How does a small helical protein get a grip on a surface made largely of hydrocarbon, with a few charged and polar groups mixed in? That was the problem posed by this site on an ArsR family DNA-binding transcriptional regulator from Alphaproteobacteria.

The target sequence was: MDTNEAIEAFGALSHPGRIAIFRLLVAAGPEGLAAGRIGEQLGQKQNTTSVNLSVLERSGLVSSQRDGRQVIYWANFEAVGGLVAFLLEDCCGSRSEACAPVAEILARPSIPQTEPVC

The starting minibinder, with 74 residues and two helices, was: MSLEQLATLLRRMEKLSVKLARRLAQLAREAEAAGAGSEERVRQIRETGDEILSVLRNLYEAFSELYEKQAAAQ

Predicted structure:
């Protein structure tokens, strides 16, 4: 997982509706859930659920497959493991710049860049 | 996902949360020590850090619940 992928994944999870969907899909396991069931269980409008699932899928955190007339979604465990490993390896360095990419991403790109030491 | 894989992920999330919390606190202290005009940078570091740690907490809780469910199914 690279820095851009990590940014997109955190952005996808930095929203109450999307984190709720993700947690529901983790709990559902490999069987996953159809989009209608997700919206129903969370009390979300159908179109809101569809937009949130699209953001999560684009970020790599959620996968889908068509099953007849419906689309089944599930959480991507490898993507989460990759995100955690990326951040942990970044923060295992002794230099402050090792964690700078995540902080700068969330703090806006107008901050001058420092050269990575690792 | 196996119980072993879940346990490994949870241990890594715990380690990451501790290291990141320490690091963010250190960055905020360094920004504060930079002197005049630093209040906005300190606020950004603290707010951004709270968001990141909140996401990690939610992920940890979700996978911890999955671990308990799978462990109970043995």
């Amino acid at each position: 997982m690279d820095t851009n992928e990590a940014i997109e994944a955190f952005g996808a999870l930095s929203h109450p509706g999307r984190i709720a969907i993700f947690r529901l899909l983790v709990a559902a396991g490999p069987e996953g859930l159809a989009a209608g069931r997700i919206g129903e269980q969370l009390g979300q409008k159908q179109n809101t659920t569809s937009v949130n699932l699209s953001v999560l899928e684009r970020s790599g955190l959620v996968s889908s497959q068509r099953d007849g007339r419906q689309v089944i979604y599930w959480a991507n465990f490898e993507a989460v493991g990759g995100l955690v490993a990326f951040l942990l390896e970044d923060c295992c360095g002794s230099r402050s710049e090792a964690c700078a990419p995540v902080a700068e991403i969330l703090a806006r790109p107008s901050i001058p860049q420092t050269e990575p030491v690792c | 996902m196996s119980l072993e894989q879940l346990a490994t992920l949870l241990r890594r999330m715990e380690k990451l949360s501790v290291k990141l919390a320490r690091r963010l606190a250190q960055l905020a202290r360094e920004a504060e020590a930079a002197g005049a005009g630093s209040e906005e940078r300190v606020r950004q570091i603290r707010e951004t850090g709270d968001e990141i740690l909140s996401v990690l907490r939610n992920l940890y809780e979700a996978f911890s619940e999955l671990y308990e469910k799978q462990a109970a199914a043995q």

Every structure and verdict on binding here was computed, and none was checked by experiment. Each variant was built on the best design so far and compared with it, so let's call that design the reference.

The first substitution was L20->V, in the binder's first helix, where leucine only grazed target C91. As a result, predicted affinity increased, and this variant became the reference. The valine packed against target V102, and binder L27 gained contact with target L106. The shorter side chain may have let this part of the helix settle more closely.

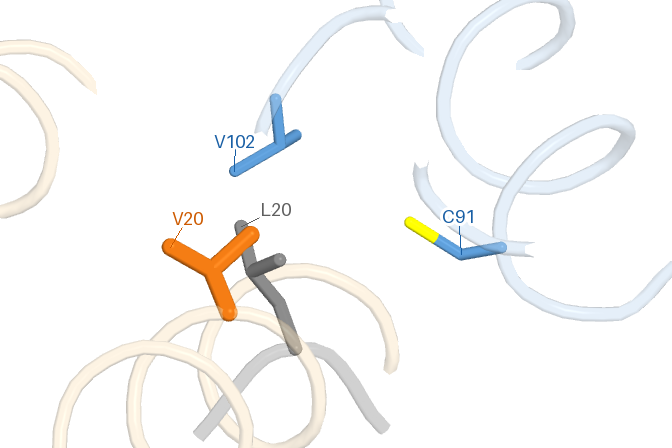
L20->V is shown with target C91 and V102, the old side chain in gray, the new one in orange and target residues in blue. These views use one predicted model apiece and draw its polar contacts as dashes; the text goes by what most predictions agree on, which may be fewer bonds.

Next came K69->M, late in the second helix, where lysine lightly touched target A27. With this change, binding was likely to be far poorer, and lysine stayed. Methionine made the same faint contact, but the binder shifted, separating its K19 from target C92 and its T48 from target I105. The local contacts did not explain that movement.

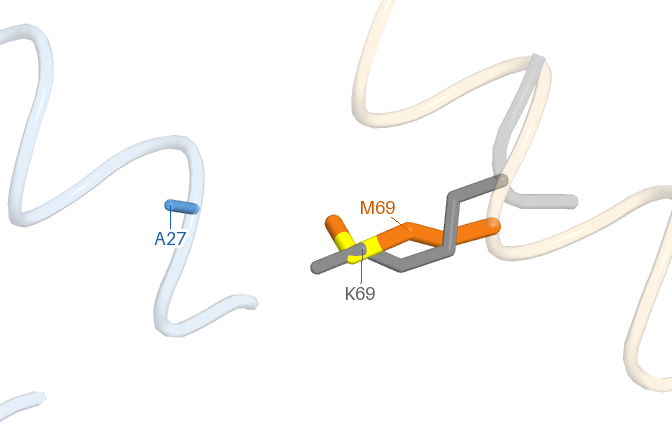
K69->M is shown beside target A27.

Back on the binder's first helix, R23->W replaced an arginine that just reached target C99. The bottom line was essentially unaffected predicted binding, so the reference stood. Tryptophan spread across target A98, C99, V102, A103 and L106, while binder L27 lost target L106 and binder T48 lost target I105. The new packing may simply have offset what was lost.

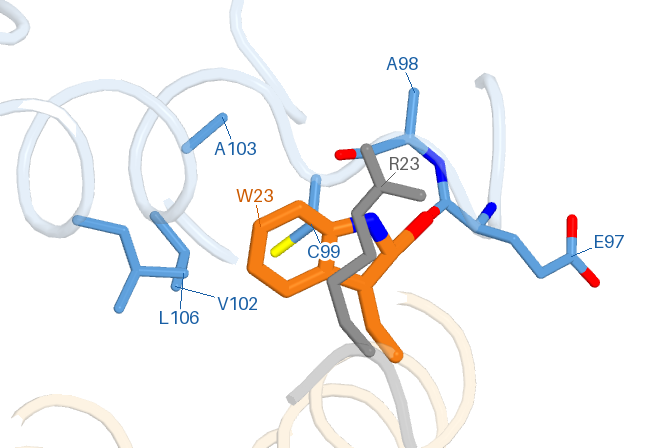
Binder R23->W is shown with target E97, A98, C99, V102, A103 and L106.

F63->I altered a second-helix residue whose ring lay against target V26, F77 and V80. It rendered the binder far less potent in predicted binding and was dropped. No reliable bound arrangement emerged. Presumably the smaller, branched isoleucine could not span those hydrophobic partners as the ring had.

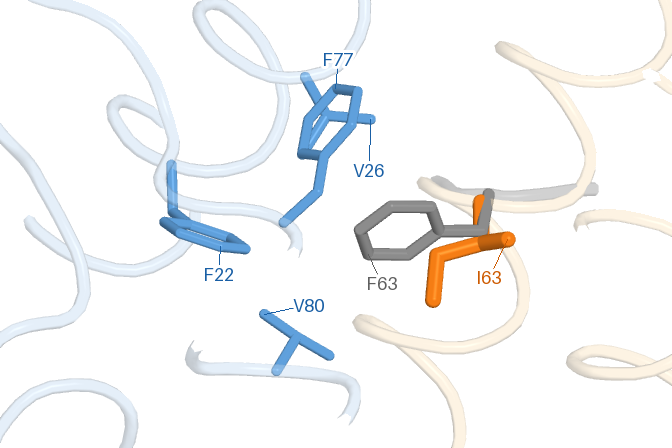
F63->I is laid onto the reference pose, with target F22, V26, F77 and V80.

One turn along, L66->R put arginine where leucine had packed against target V26 and F77. As a result, computed affinity fell sharply, and leucine was retained. The binder could not be placed with confidence, plausibly because a long, charged side chain suited this nonpolar patch poorly.

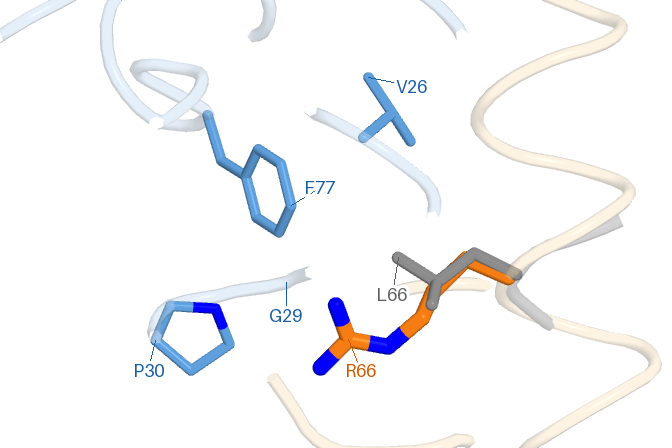
L66->R is overlaid on the reference pose, with target V26, G29, P30 and F77.

K15->E reversed the charge of a first-helix lysine resting on target L88. With this substitution, binding was expected to be comparable, and the reference was unchanged. Glutamate also rested on target L88, although binder L27 lost target L106. The contact probably depended on the side chain's carbon stretch more than on its charge.

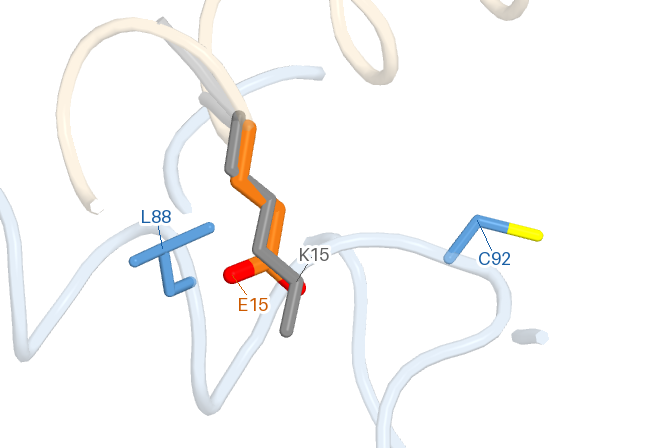
K15->E is shown with target L88 and C92.

L66->M returned to the leucine lying against target V26 and F77. The bottom line was poorer predicted binding, so methionine was set aside. It kept both partners, but the binder moved on the target. A flexible, unbranched chain may have fitted this spot less exactly.

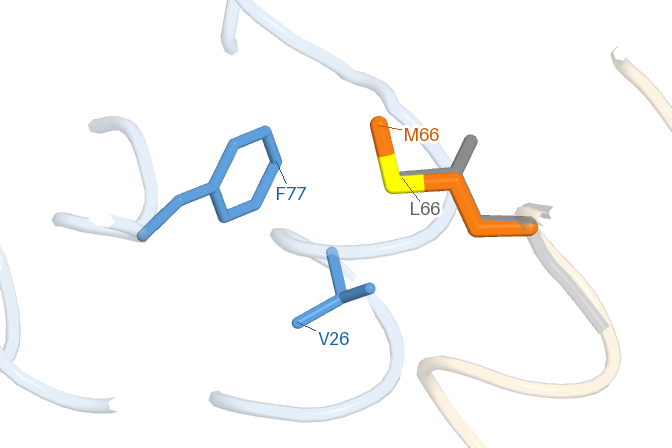
L66->M is shown with target V26 and F77.

E61->H replaced a second-helix glutamate that formed a salt bridge with target R23. This left the binder much weaker in the prediction, and glutamate stayed. Histidine hardly reached the arginine, and binder L27 and T48 lost target L106 and I105, respectively. Being mostly neutral, histidine probably could not replace the charge pairing.

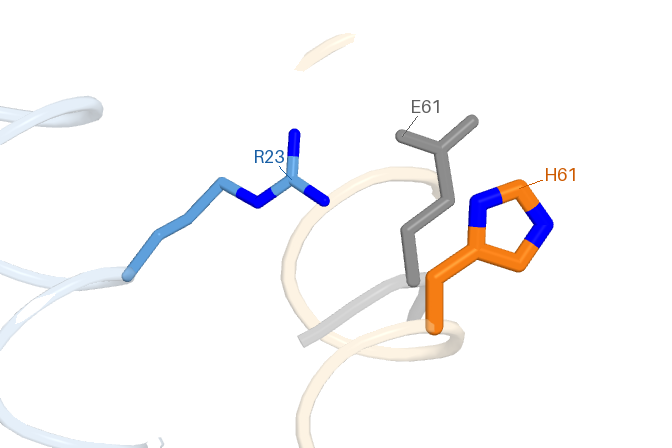
E61->H is shown beside target R23.

V55->A trimmed a valine in the middle of the second helix that sat against target F10 and L13. As a result, predicted affinity dropped steeply, and the variant was discarded. There was no dependable pose to inspect, but a lone methyl group likely left this hydrophobic spot underfilled.

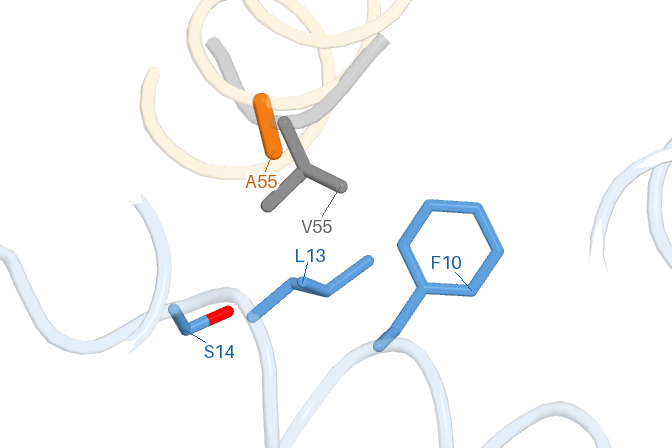
V55->A is laid onto the reference pose, with target F10, L13 and S14.

At the binder's amino terminus, M1->P changed a loop residue that leaned on target F77. With proline there, binding was expected to be far better, and this became the reference. Proline kept the contact, and binder Q5, L6 and L9 joined it around target F77. Binder L66 gave up that ring, and binder T48 lost target I105. Proline's rigidity may have organized the start of the first helix around the aromatic side chain.

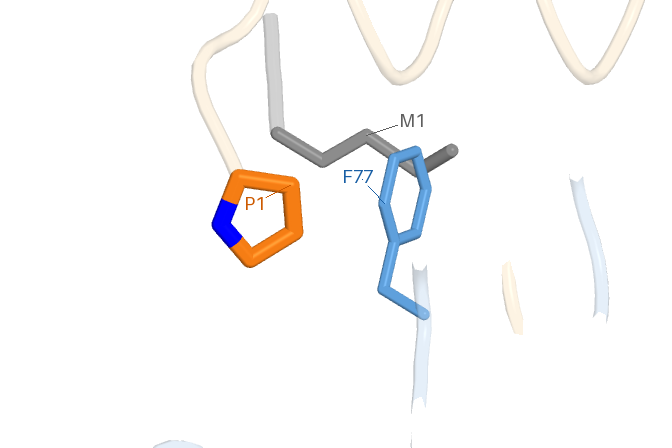
M1->P is shown with target F77.

L66->I swapped leucine, which now packed only against target V26, for its isomer. The bottom line was much poorer predicted binding, and leucine remained. Isoleucine touched target V26 and A27, and binder E51 reached target S14, but binder I52 lost target L106. Together with the arginine and methionine results, this suggested that leucine's particular shape mattered, beyond its hydrophobicity.

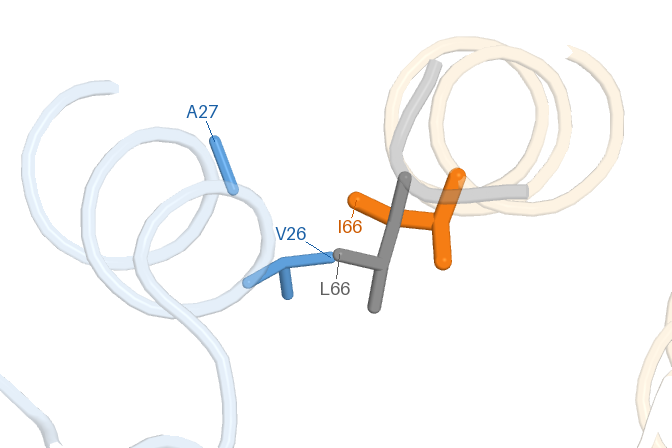
L66->I is shown with target V26 and A27.

K19->M + E65->Q changed both helices. The lysine had brushed target L88, and the glutamate had formed a salt bridge with target R23. The pair rendered the binder neither more nor less potent in predicted binding and was not kept. Methionine packed against target L88 and C91, while glutamine scarcely met the arginine. A gain may have cancelled a loss, though neither substitution was tested alone.

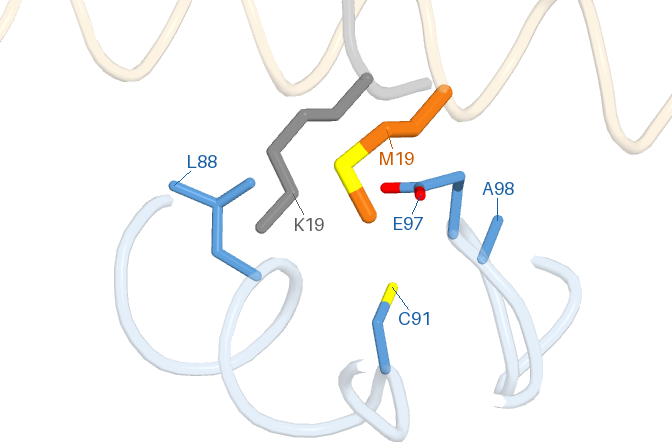
K19->M is shown with target L88, C91, E97 and A98.

P1->F + V55->R replaced the proline on target F77 and the valine on target F10 and L13. As a result, computed affinity decreased greatly, and the reference held. No trustworthy pose was found. Arginine in the valine's hydrophobic seat was a plausible cause, but losing proline could also have contributed.

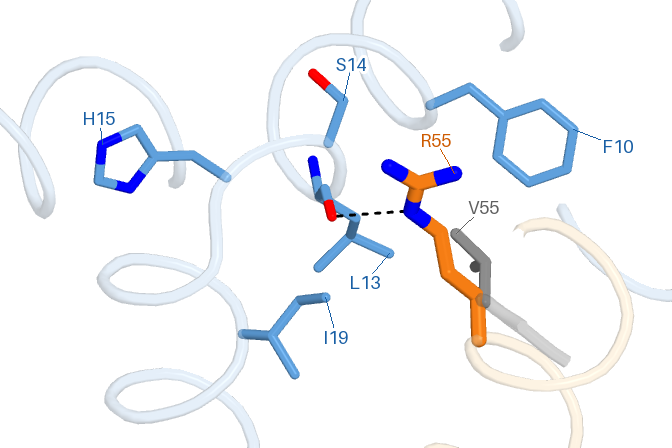
V55->R is shown with target F10, L13, S14, H15 and I19.

K15->M + L16->A altered neighbors in the first helix. The lysine had touched target L88, and the leucine target V84, L87 and L88. With both made, binding was predicted to be better, and the pair was carried forward. Methionine stayed on target L88, and alanine kept target L87 and L88. The binder shifted: its K19 packed against target L88 and hydrogen-bonded to the backbone of target E89, and its V20 reached target L87. Meanwhile, binder I52, L56 and F63 lost target L106, F10 and F22, respectively. The small alanine may have let the helix reseat, with methionine adding nonpolar surface, but the credit belonged to the pair.

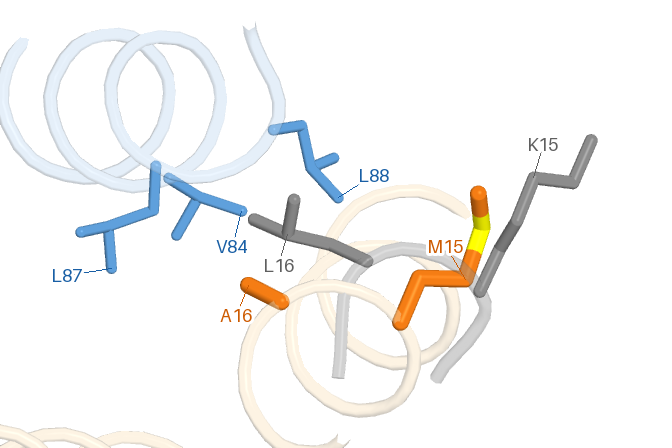
K15->M + L16->A is shown with target V84, L87 and L88.

M13->R replaced a first-helix methionine that lay against target V84. The bottom line was far poorer predicted binding, so methionine stayed. The complex had no convincing arrangement, perhaps because a charge was costly to bury against valine.

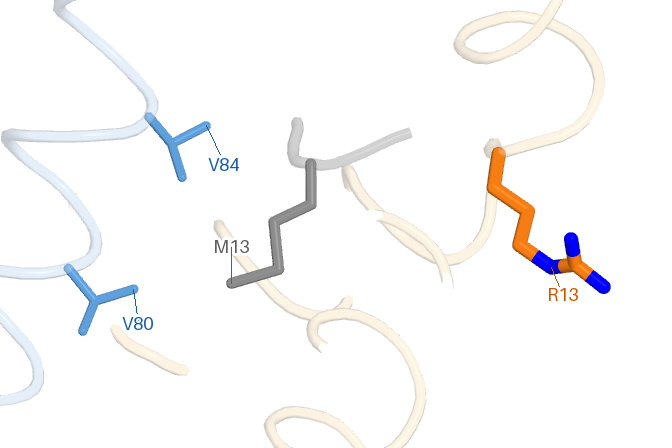
M13->R is overlaid on the reference pose, with target V80 and V84.

M13->V changed the same methionine on target V84. It left the binder about equally potent in predicted binding and was not adopted. Valine preserved that contact. Binder K19 gained a hydrogen bond to the backbone of target L87 but stopped packing against target L88, while binder L9 and L59 lost target V84 and L13, respectively. This position seemed to tolerate a smaller side chain that remained nonpolar.

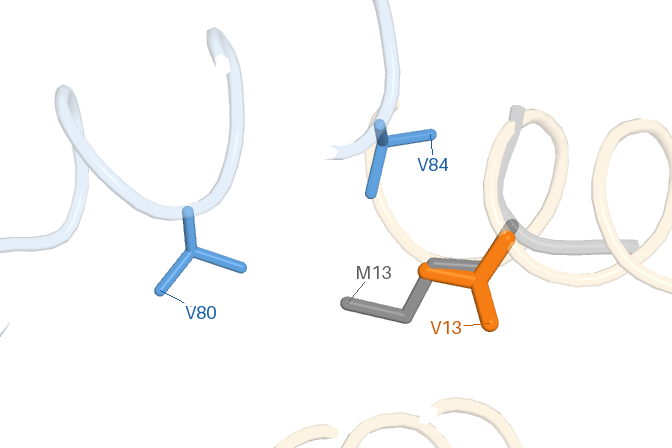
M13->V is shown with target V80 and V84.

The best design overall therefore carried M1->P + K15->M + L16->A + L20->V. It was predicted to bind far better than the start, with a confidently modelled interface.

Its sequence was: PSLEQLATLLRRMEMASVKVARRLAQLAREAEAAGAGSEERVRQIRETGDEILSVLRNLYEAFSELYEKQAAAQ

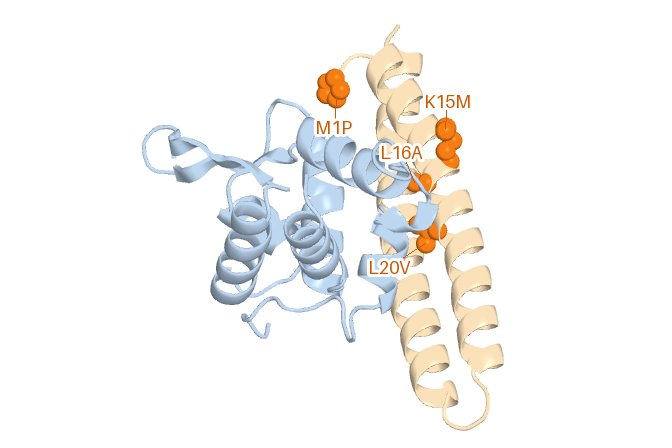
The whole final complex is shown with the target in pale blue, the binder in pale orange and the side chains that differ from the start as orange spheres.

So what did this target want from a binder? On the second helix, the predictions favored closely fitted hydrophobic side chains: V55 against target F10 and L13, the ring of F63 across target V26, F77 and V80, and L66 on target V26. They also favored an acidic binder E61 facing target R23. Binder E65 paired with the same arginine, though its own contribution was never isolated.

Along the first helix, the predictions favored a leading proline beside target F77, a nonpolar residue at binder position 13 against target V84, and a compact V20 by target L87 and V102. Binder M15 and A16 were favored as a pair around target L88.

They argued against putting arginine on the hydrophobic patches, shrinking binder V55 or F63, replacing binder L66 even with similar residues, and exchanging binder K69 for methionine. Extra contacts from a bulky tryptophan brought no clear gain. The predictions favored side chains that let both helices sit well together.